# Editing a minibinder against an archaeal rubredoxin-like protein

The target is a rubredoxin-like domain-containing protein from Archaea.

Target sequence: MPLKIPESMDTCLYFTNRSVGEGQVMAWVYRKPCPQCKKATMGKPVVKGKVKSRATEYVCPVCGYTEQKTEHEESLNLEAQYTCPECGKQGESSAPYKRKKYKGVLSFVVECVHCQALIPVTKKLKKIKYTKKN

Starting binder sequence: QNLKDAAEQLKDDFYDDLDEYKKKASKKKFKKYKKLRKKIYKLKIKIARKIFKNNPNMAMYKLFFIMDYYSDKLEIIFEKLFKKIQ

Every structure and effect described here comes from computational prediction rather than measurement.

## Asn2→Leu + Met60→Leu

Asn2→Leu + Met60→Leu ranks lower than the starting design, which remains the running best. In binder helix 1, leucine cannot reproduce the hydrogen bond from Asn2 to the backbone of target Met9. In helix 3, Leu60 keeps methionine's packing against target Pro6, Ser8, Met9 and Phe15 but loses Glu7. Either loss could contribute.

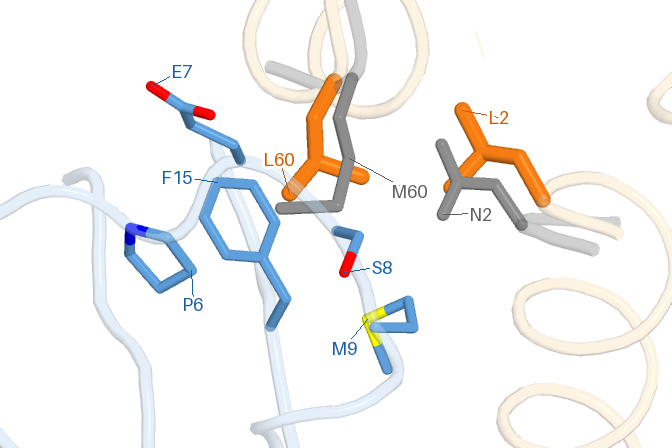
Asn2→Leu + Met60→Leu near target Pro6, Met9 and Phe15, with old side chains gray, new ones orange and target residues blue. Each close-up shows one of several predicted models, with close polar atoms joined by dashes; the text counts only contacts that most of the models share.

## Phe65→Thr

Phe65→Thr is predicted to be tolerated, but is not kept. This helix 3 position still rests against target Asn17, and threonine adds a hydrogen bond to it. An aromatic ring appears dispensable beside this polar partner.

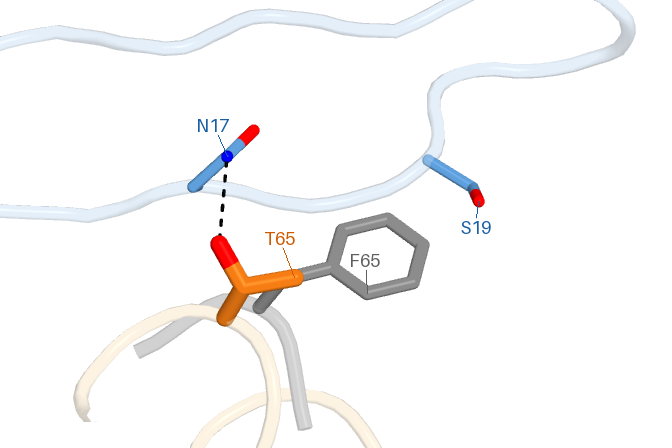
Phe65→Thr beside target Asn17 and Ser19.

## Tyr33→Ile + Asp72→Glu

The variant Tyr33→Ile + Asp72→Glu ranks lower. Binder Tyr33, in helix 2, only grazes target Lys124, whereas Asp72, in helix 3, forms a salt bridge with target Arg18. Neither replacement holds a steady contact, and binder Asp68 also loses its bridge to Arg18. The longer glutamate may misplace the charge, although its effect is not isolated.

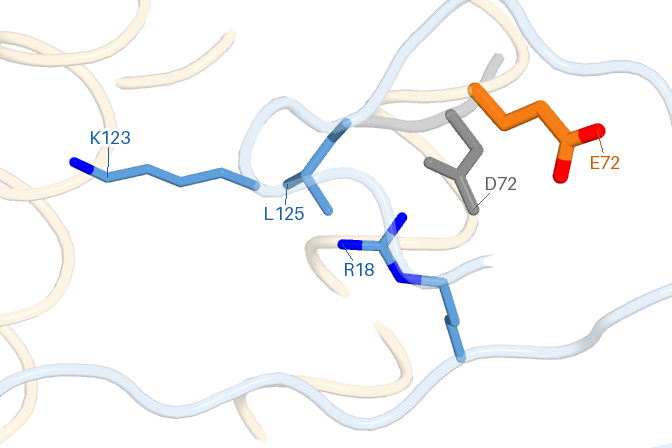
Asp72→Glu with target Arg18, Lys123 and Leu125.

## Met60→Phe + Phe64→Ile

Met60→Phe + Phe64→Ile ranks about level with the running best and is set aside. Binder Phe60 retains all of methionine's partners, while Ile64, a helical turn away, still covers target Met9 and Phe15 and adds Thr16. This largely nonpolar patch seems to accept another hydrophobic pair.

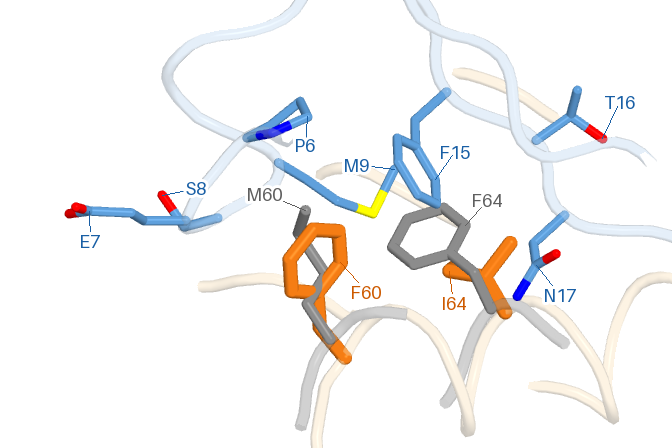
Met60→Phe + Phe64→Ile against target Pro6, Met9, Phe15 and Thr16.

## Asp13→Leu + Asp68→Pro

Asp13→Leu + Asp68→Pro is predicted to be severely damaging, and the binder can no longer be placed reliably. In the running best, helix 1's Asp13 pairs with target Arg99 and Lys123, while Asp68 hydrogen-bonds to target Thr16 and the Asn17 backbone and pairs with Arg18. Both carboxylates disappear, and proline may also distort helix 3.

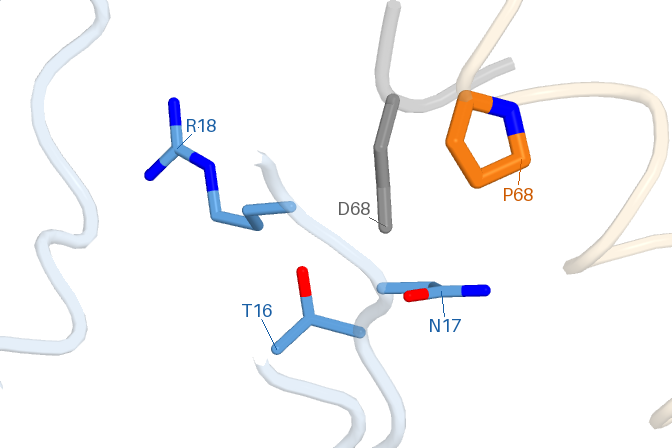
Asp68→Pro beside target Thr16, Asn17 and Arg18.

## Arg37→His

Arg37→His leaves the ranking essentially unchanged, so the starting design stays. Arg37, in binder helix 2, puts a positive charge near target Lys124; histidine makes no lasting target contact. Relieving that apparent repulsion is not enough here.

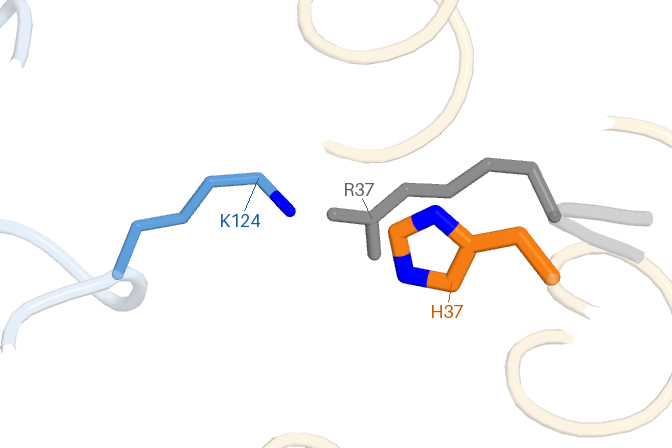
Arg37→His near target Lys124.

## Asp5→Tyr + Glu8→Ser

Asp5→Tyr + Glu8→Ser is predicted to be advantageous and becomes the running best. In helix 1, Asp5 touches target Met9 but sits near the like-charged Asp10. Tyrosine removes that charge and spreads across target Met9, Arg31 and Val51. Binder Ser8 trades glutamate's hydrogen bond to target Ser53 for packing against Val51. This variant alone cannot apportion the credit.

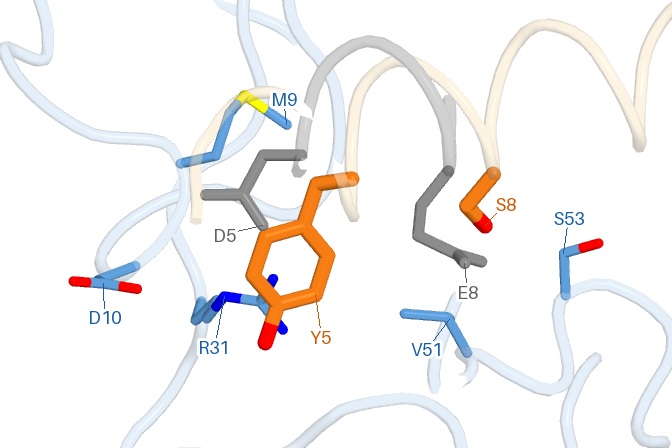
Asp5→Tyr + Glu8→Ser among target Met9, Asp10, Arg31, Val51 and Ser53.

## Glu75→Arg

With Glu75→Arg, the design ranks far lower and has no dependable binding arrangement. Glu75, in binder helix 3, lies against target Leu125, which is flanked by lysines. Reversing the charge beside this positive loop plausibly causes repulsion.

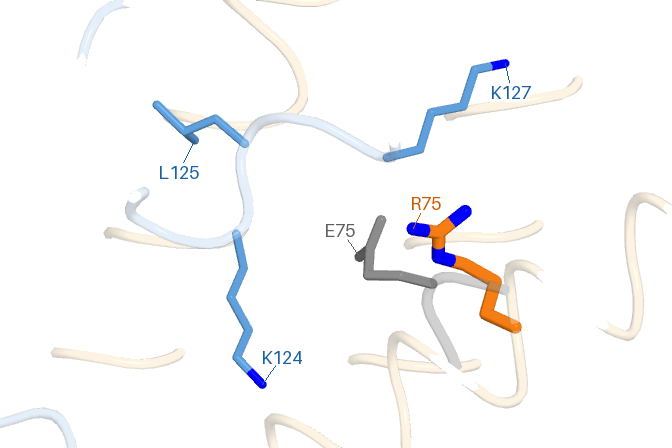
Glu75→Arg with target Lys124, Leu125 and Lys127.

## Tyr5→His + Glu75→Asp

Together, Tyr5→His + Glu75→Asp are predicted to be tolerated, and neither is retained. Binder His5 keeps a ring against target Met9 and hydrogen-bonds to Arg31. Asp75 leaves target Leu125 and only brushes Lys123, suggesting that negative charge matters more than packing at binder position 75.

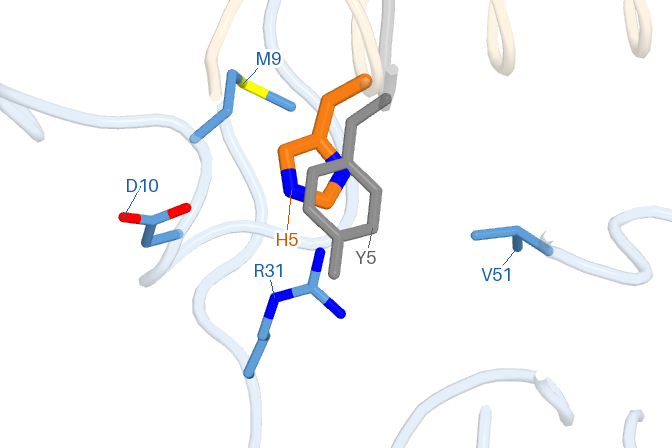
Tyr5→His near target Met9, Asp10 and Arg31.

## Phe64→Leu

The single edit Phe64→Leu is predicted to be strongly damaging, leaving the binder's placement uncertain. It removes the ring that covers target Met9 and Phe15. Since isoleucine is tolerated here alongside binder Phe60, the combined shape of the two side chains may matter more than hydrophobicity alone.

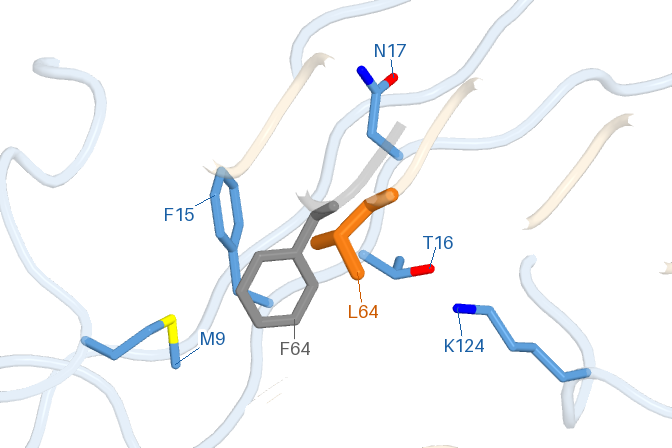
Phe64→Leu beside target Met9 and Phe15.

## Met60→Glu

Met60→Glu ranks far lower. Of methionine's target partners, Pro6, Glu7, Ser8, Met9 and Phe15, glutamate keeps only Met9, and the binder shifts position. A carboxylate is probably costly to bury on this partly nonpolar surface, especially near target Glu7.

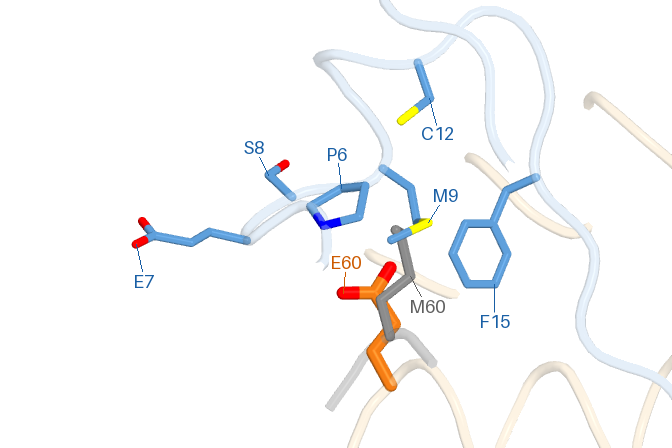
Met60→Glu with target Pro6, Glu7, Ser8, Met9 and Phe15.

## Ser8→Glu

The reversion Ser8→Glu is predicted to be tolerated; serine stays in the running best. Glutamate also rests on target Val51. Because this variant differs from the start only by Asp5→Tyr, tyrosine appears to carry the earlier gain. Binder Tyr5 loses target Arg31 and Val51 here without evident cost, so its benefit may come from covering Met9 or removing the charge near Asp10.

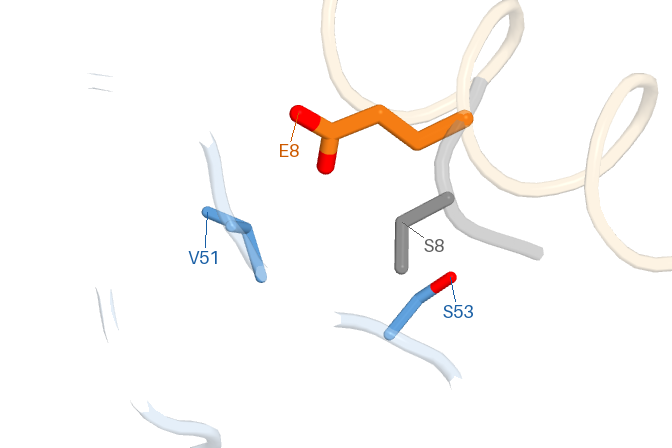
Ser8→Glu beside target Val51 and Ser53.

## Ser8→Leu + Glu75→Ala

Ser8→Leu + Glu75→Ala is predicted to be highly damaging, and no trustworthy complex emerges. Leucine may crowd target Val51, while alanine removes an acid beside the target's lysine-rich loop. The two effects cannot be separated.

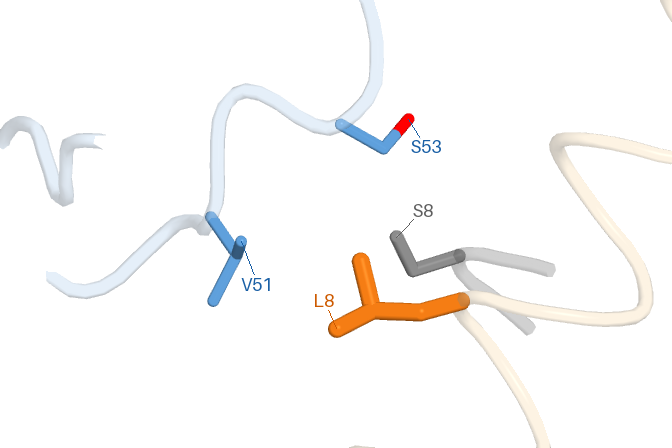
Ser8→Leu with target Val51 and Ser53.

## Arg37→Gln

Arg37→Gln ranks far higher and is carried forward. In the preceding design arginine leans on target Leu125; glutamine merely skims Lys124. Binder Asp13 and Asp17 regain salt bridges with target Arg99 and Lys124, respectively, although binder Glu20 loses one with Lys126. Removing a positive charge may help these acids settle against the basic surface. Yet histidine brings no gain in the starting design, so side-chain identity or the surrounding sequence probably matters too.

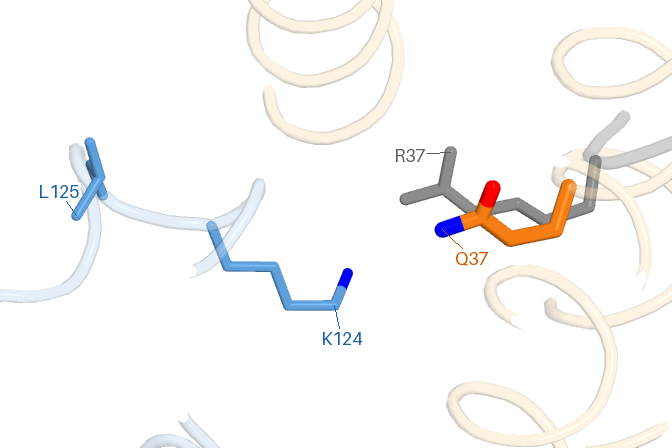
Arg37→Gln near target Lys124 and Leu125.

## Ser8→Glu + Phe65→Tyr

Ser8→Glu + Phe65→Tyr ranks lower than the new running best. Tyr65 keeps target Asn17 and reaches Gln24, and Glu8 still touches target Val51. However, binder Lys4 and Tyr5 leave Val51, as they do with the tolerated Ser8→Glu alone, and binder Asp13 loses its bridge to target Arg99. The contacts do not single out a cause.

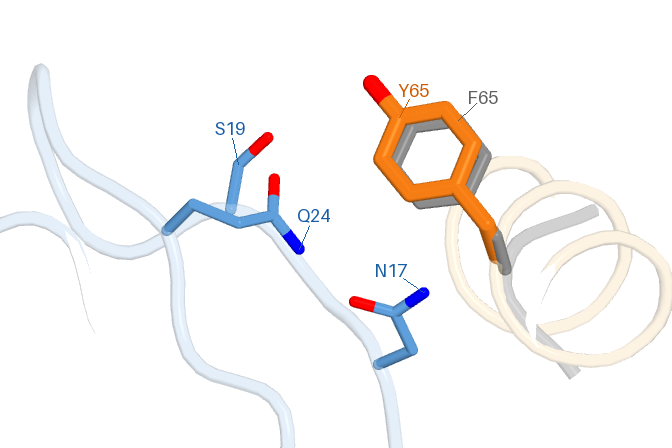
Phe65→Tyr with target Asn17, Ser19 and Gln24.

## Ser8→Lys + Ser71→Thr

The pair Ser8→Lys + Ser71→Thr is predicted to be very damaging. Lys8 contacts target Val51 and Ser53, while binder Lys4 and Tyr5 lose Val51. Position 71, in helix 3, has no stable target contact before or after. Added positive charge may suit this basic target loop poorly, but the contacts leave the size of the drop unexplained.

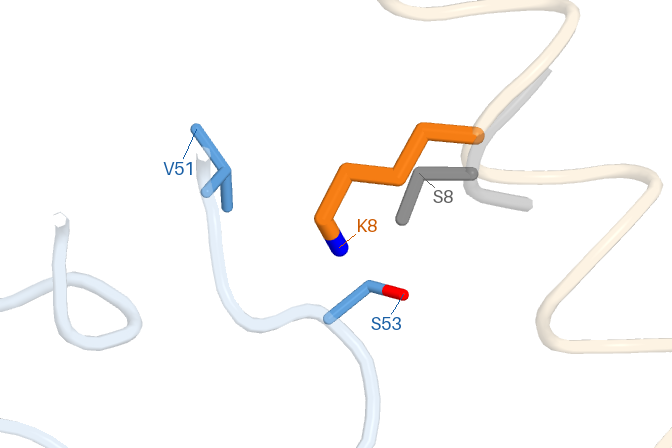
Ser8→Lys beside target Val51 and Ser53.

## Leu10→Gly + Asp13→Leu

Leu10→Gly + Asp13→Leu ranks much lower, with no reliable placement on the target. Binder Leu10 makes no steady target contact, but glycine could destabilize helix 1. Replacing Asp13, which rests on target Lys123, also removes the charge that pairs with Arg99. Both variants containing Leu13 include a helix-weakening edit, so leucine's own effect is unknown.

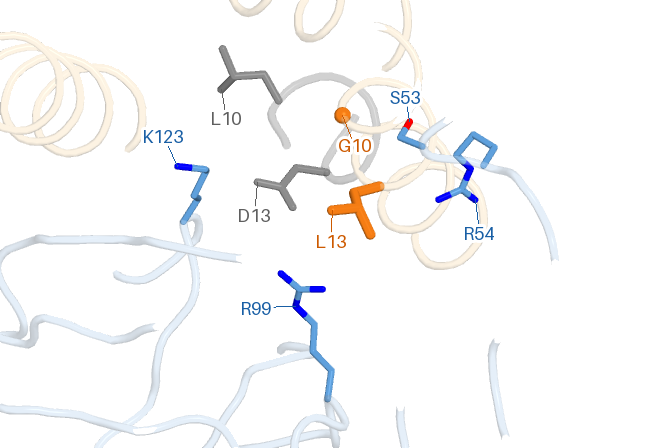
Leu10→Gly + Asp13→Leu laid onto the earlier design's pose, with target Ser53, Arg54, Arg99 and Lys123.

## Asp13→Ile + Phe65→Gly

Asp13→Ile + Phe65→Gly is predicted to be advantageous, and both edits are kept. Ile13 gives up the bridge to target Arg99 and lies against Lys123 and Lys124, whose long carbon chains can accommodate a nonpolar neighbor. Gly65 scarcely reaches target Asn17. Binder Asp16, Asp17 and Glu20 gain bridges to target Lys123, Lys126 and Arg99, respectively, while binder Asp68 loses Arg18. This rearrangement may explain the gain, which cannot be assigned to either edit alone.

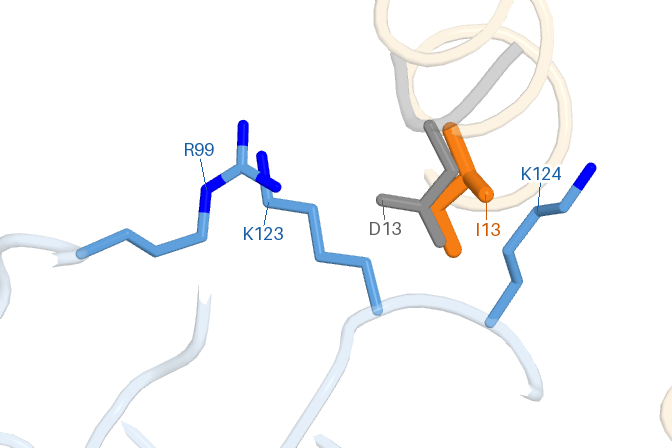
Asp13→Ile among target Arg99, Lys123 and Lys124.

## The final design and the target's preferences

The overall best design carries Asp5→Tyr + Glu8→Ser + Asp13→Ile + Arg37→Gln + Phe65→Gly. It ranks far higher than the start, and its interface is predicted with confidence.

Final binder sequence: QNLKYAASQLKDIFYDDLDEYKKKASKKKFKKYKKLQKKIYKLKIKIARKIFKNNPNMAMYKLFGIMDYYSDKLEIIFEKLFKKIQ

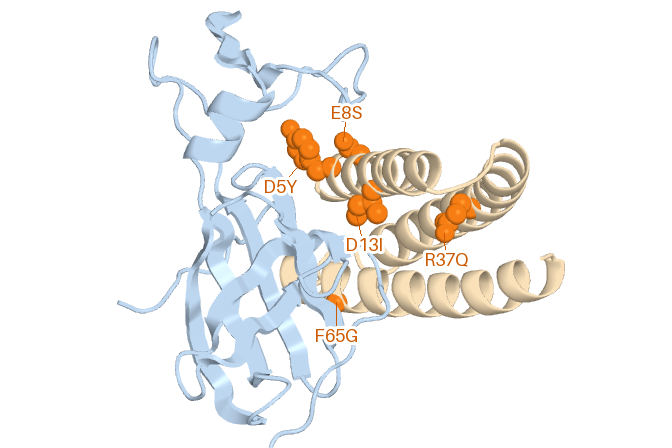
The whole final complex, with the target pale blue, the binder pale orange and side chains that differ from the start as orange spheres.

The predictions favor hydrophobic cover over target Met9 and Phe15, supplied by binder Met60, Tyr61 and Phe64; Phe60 with Ile64 is a comparable alternative. At binder position 5 they favor tyrosine or histidine over aspartate. Serine suits position 8, and position 65 needs no large side chain.

They also favor acids facing the target's basic surface: binder Asp12, Asp16, Asp17, Glu75 and Glu79 along the loop from Lys123 to Lys127, Glu20 at Arg99, and Asp72 at Arg18. Binder Asn2, Gln9 and Asp68 supply hydrogen bonds to the target backbone. Glutamine is preferred at position 37, and isoleucine fits position 13, at least alongside Gly65.

The predictions argue against glutamate at binder position 60, leucine at 64 and arginine at 75. Less certainly, because the evidence comes from paired edits, they disfavor leucine or lysine at 8, a longer acid at 72, and helix-weakening glycine at 10 or proline at 68.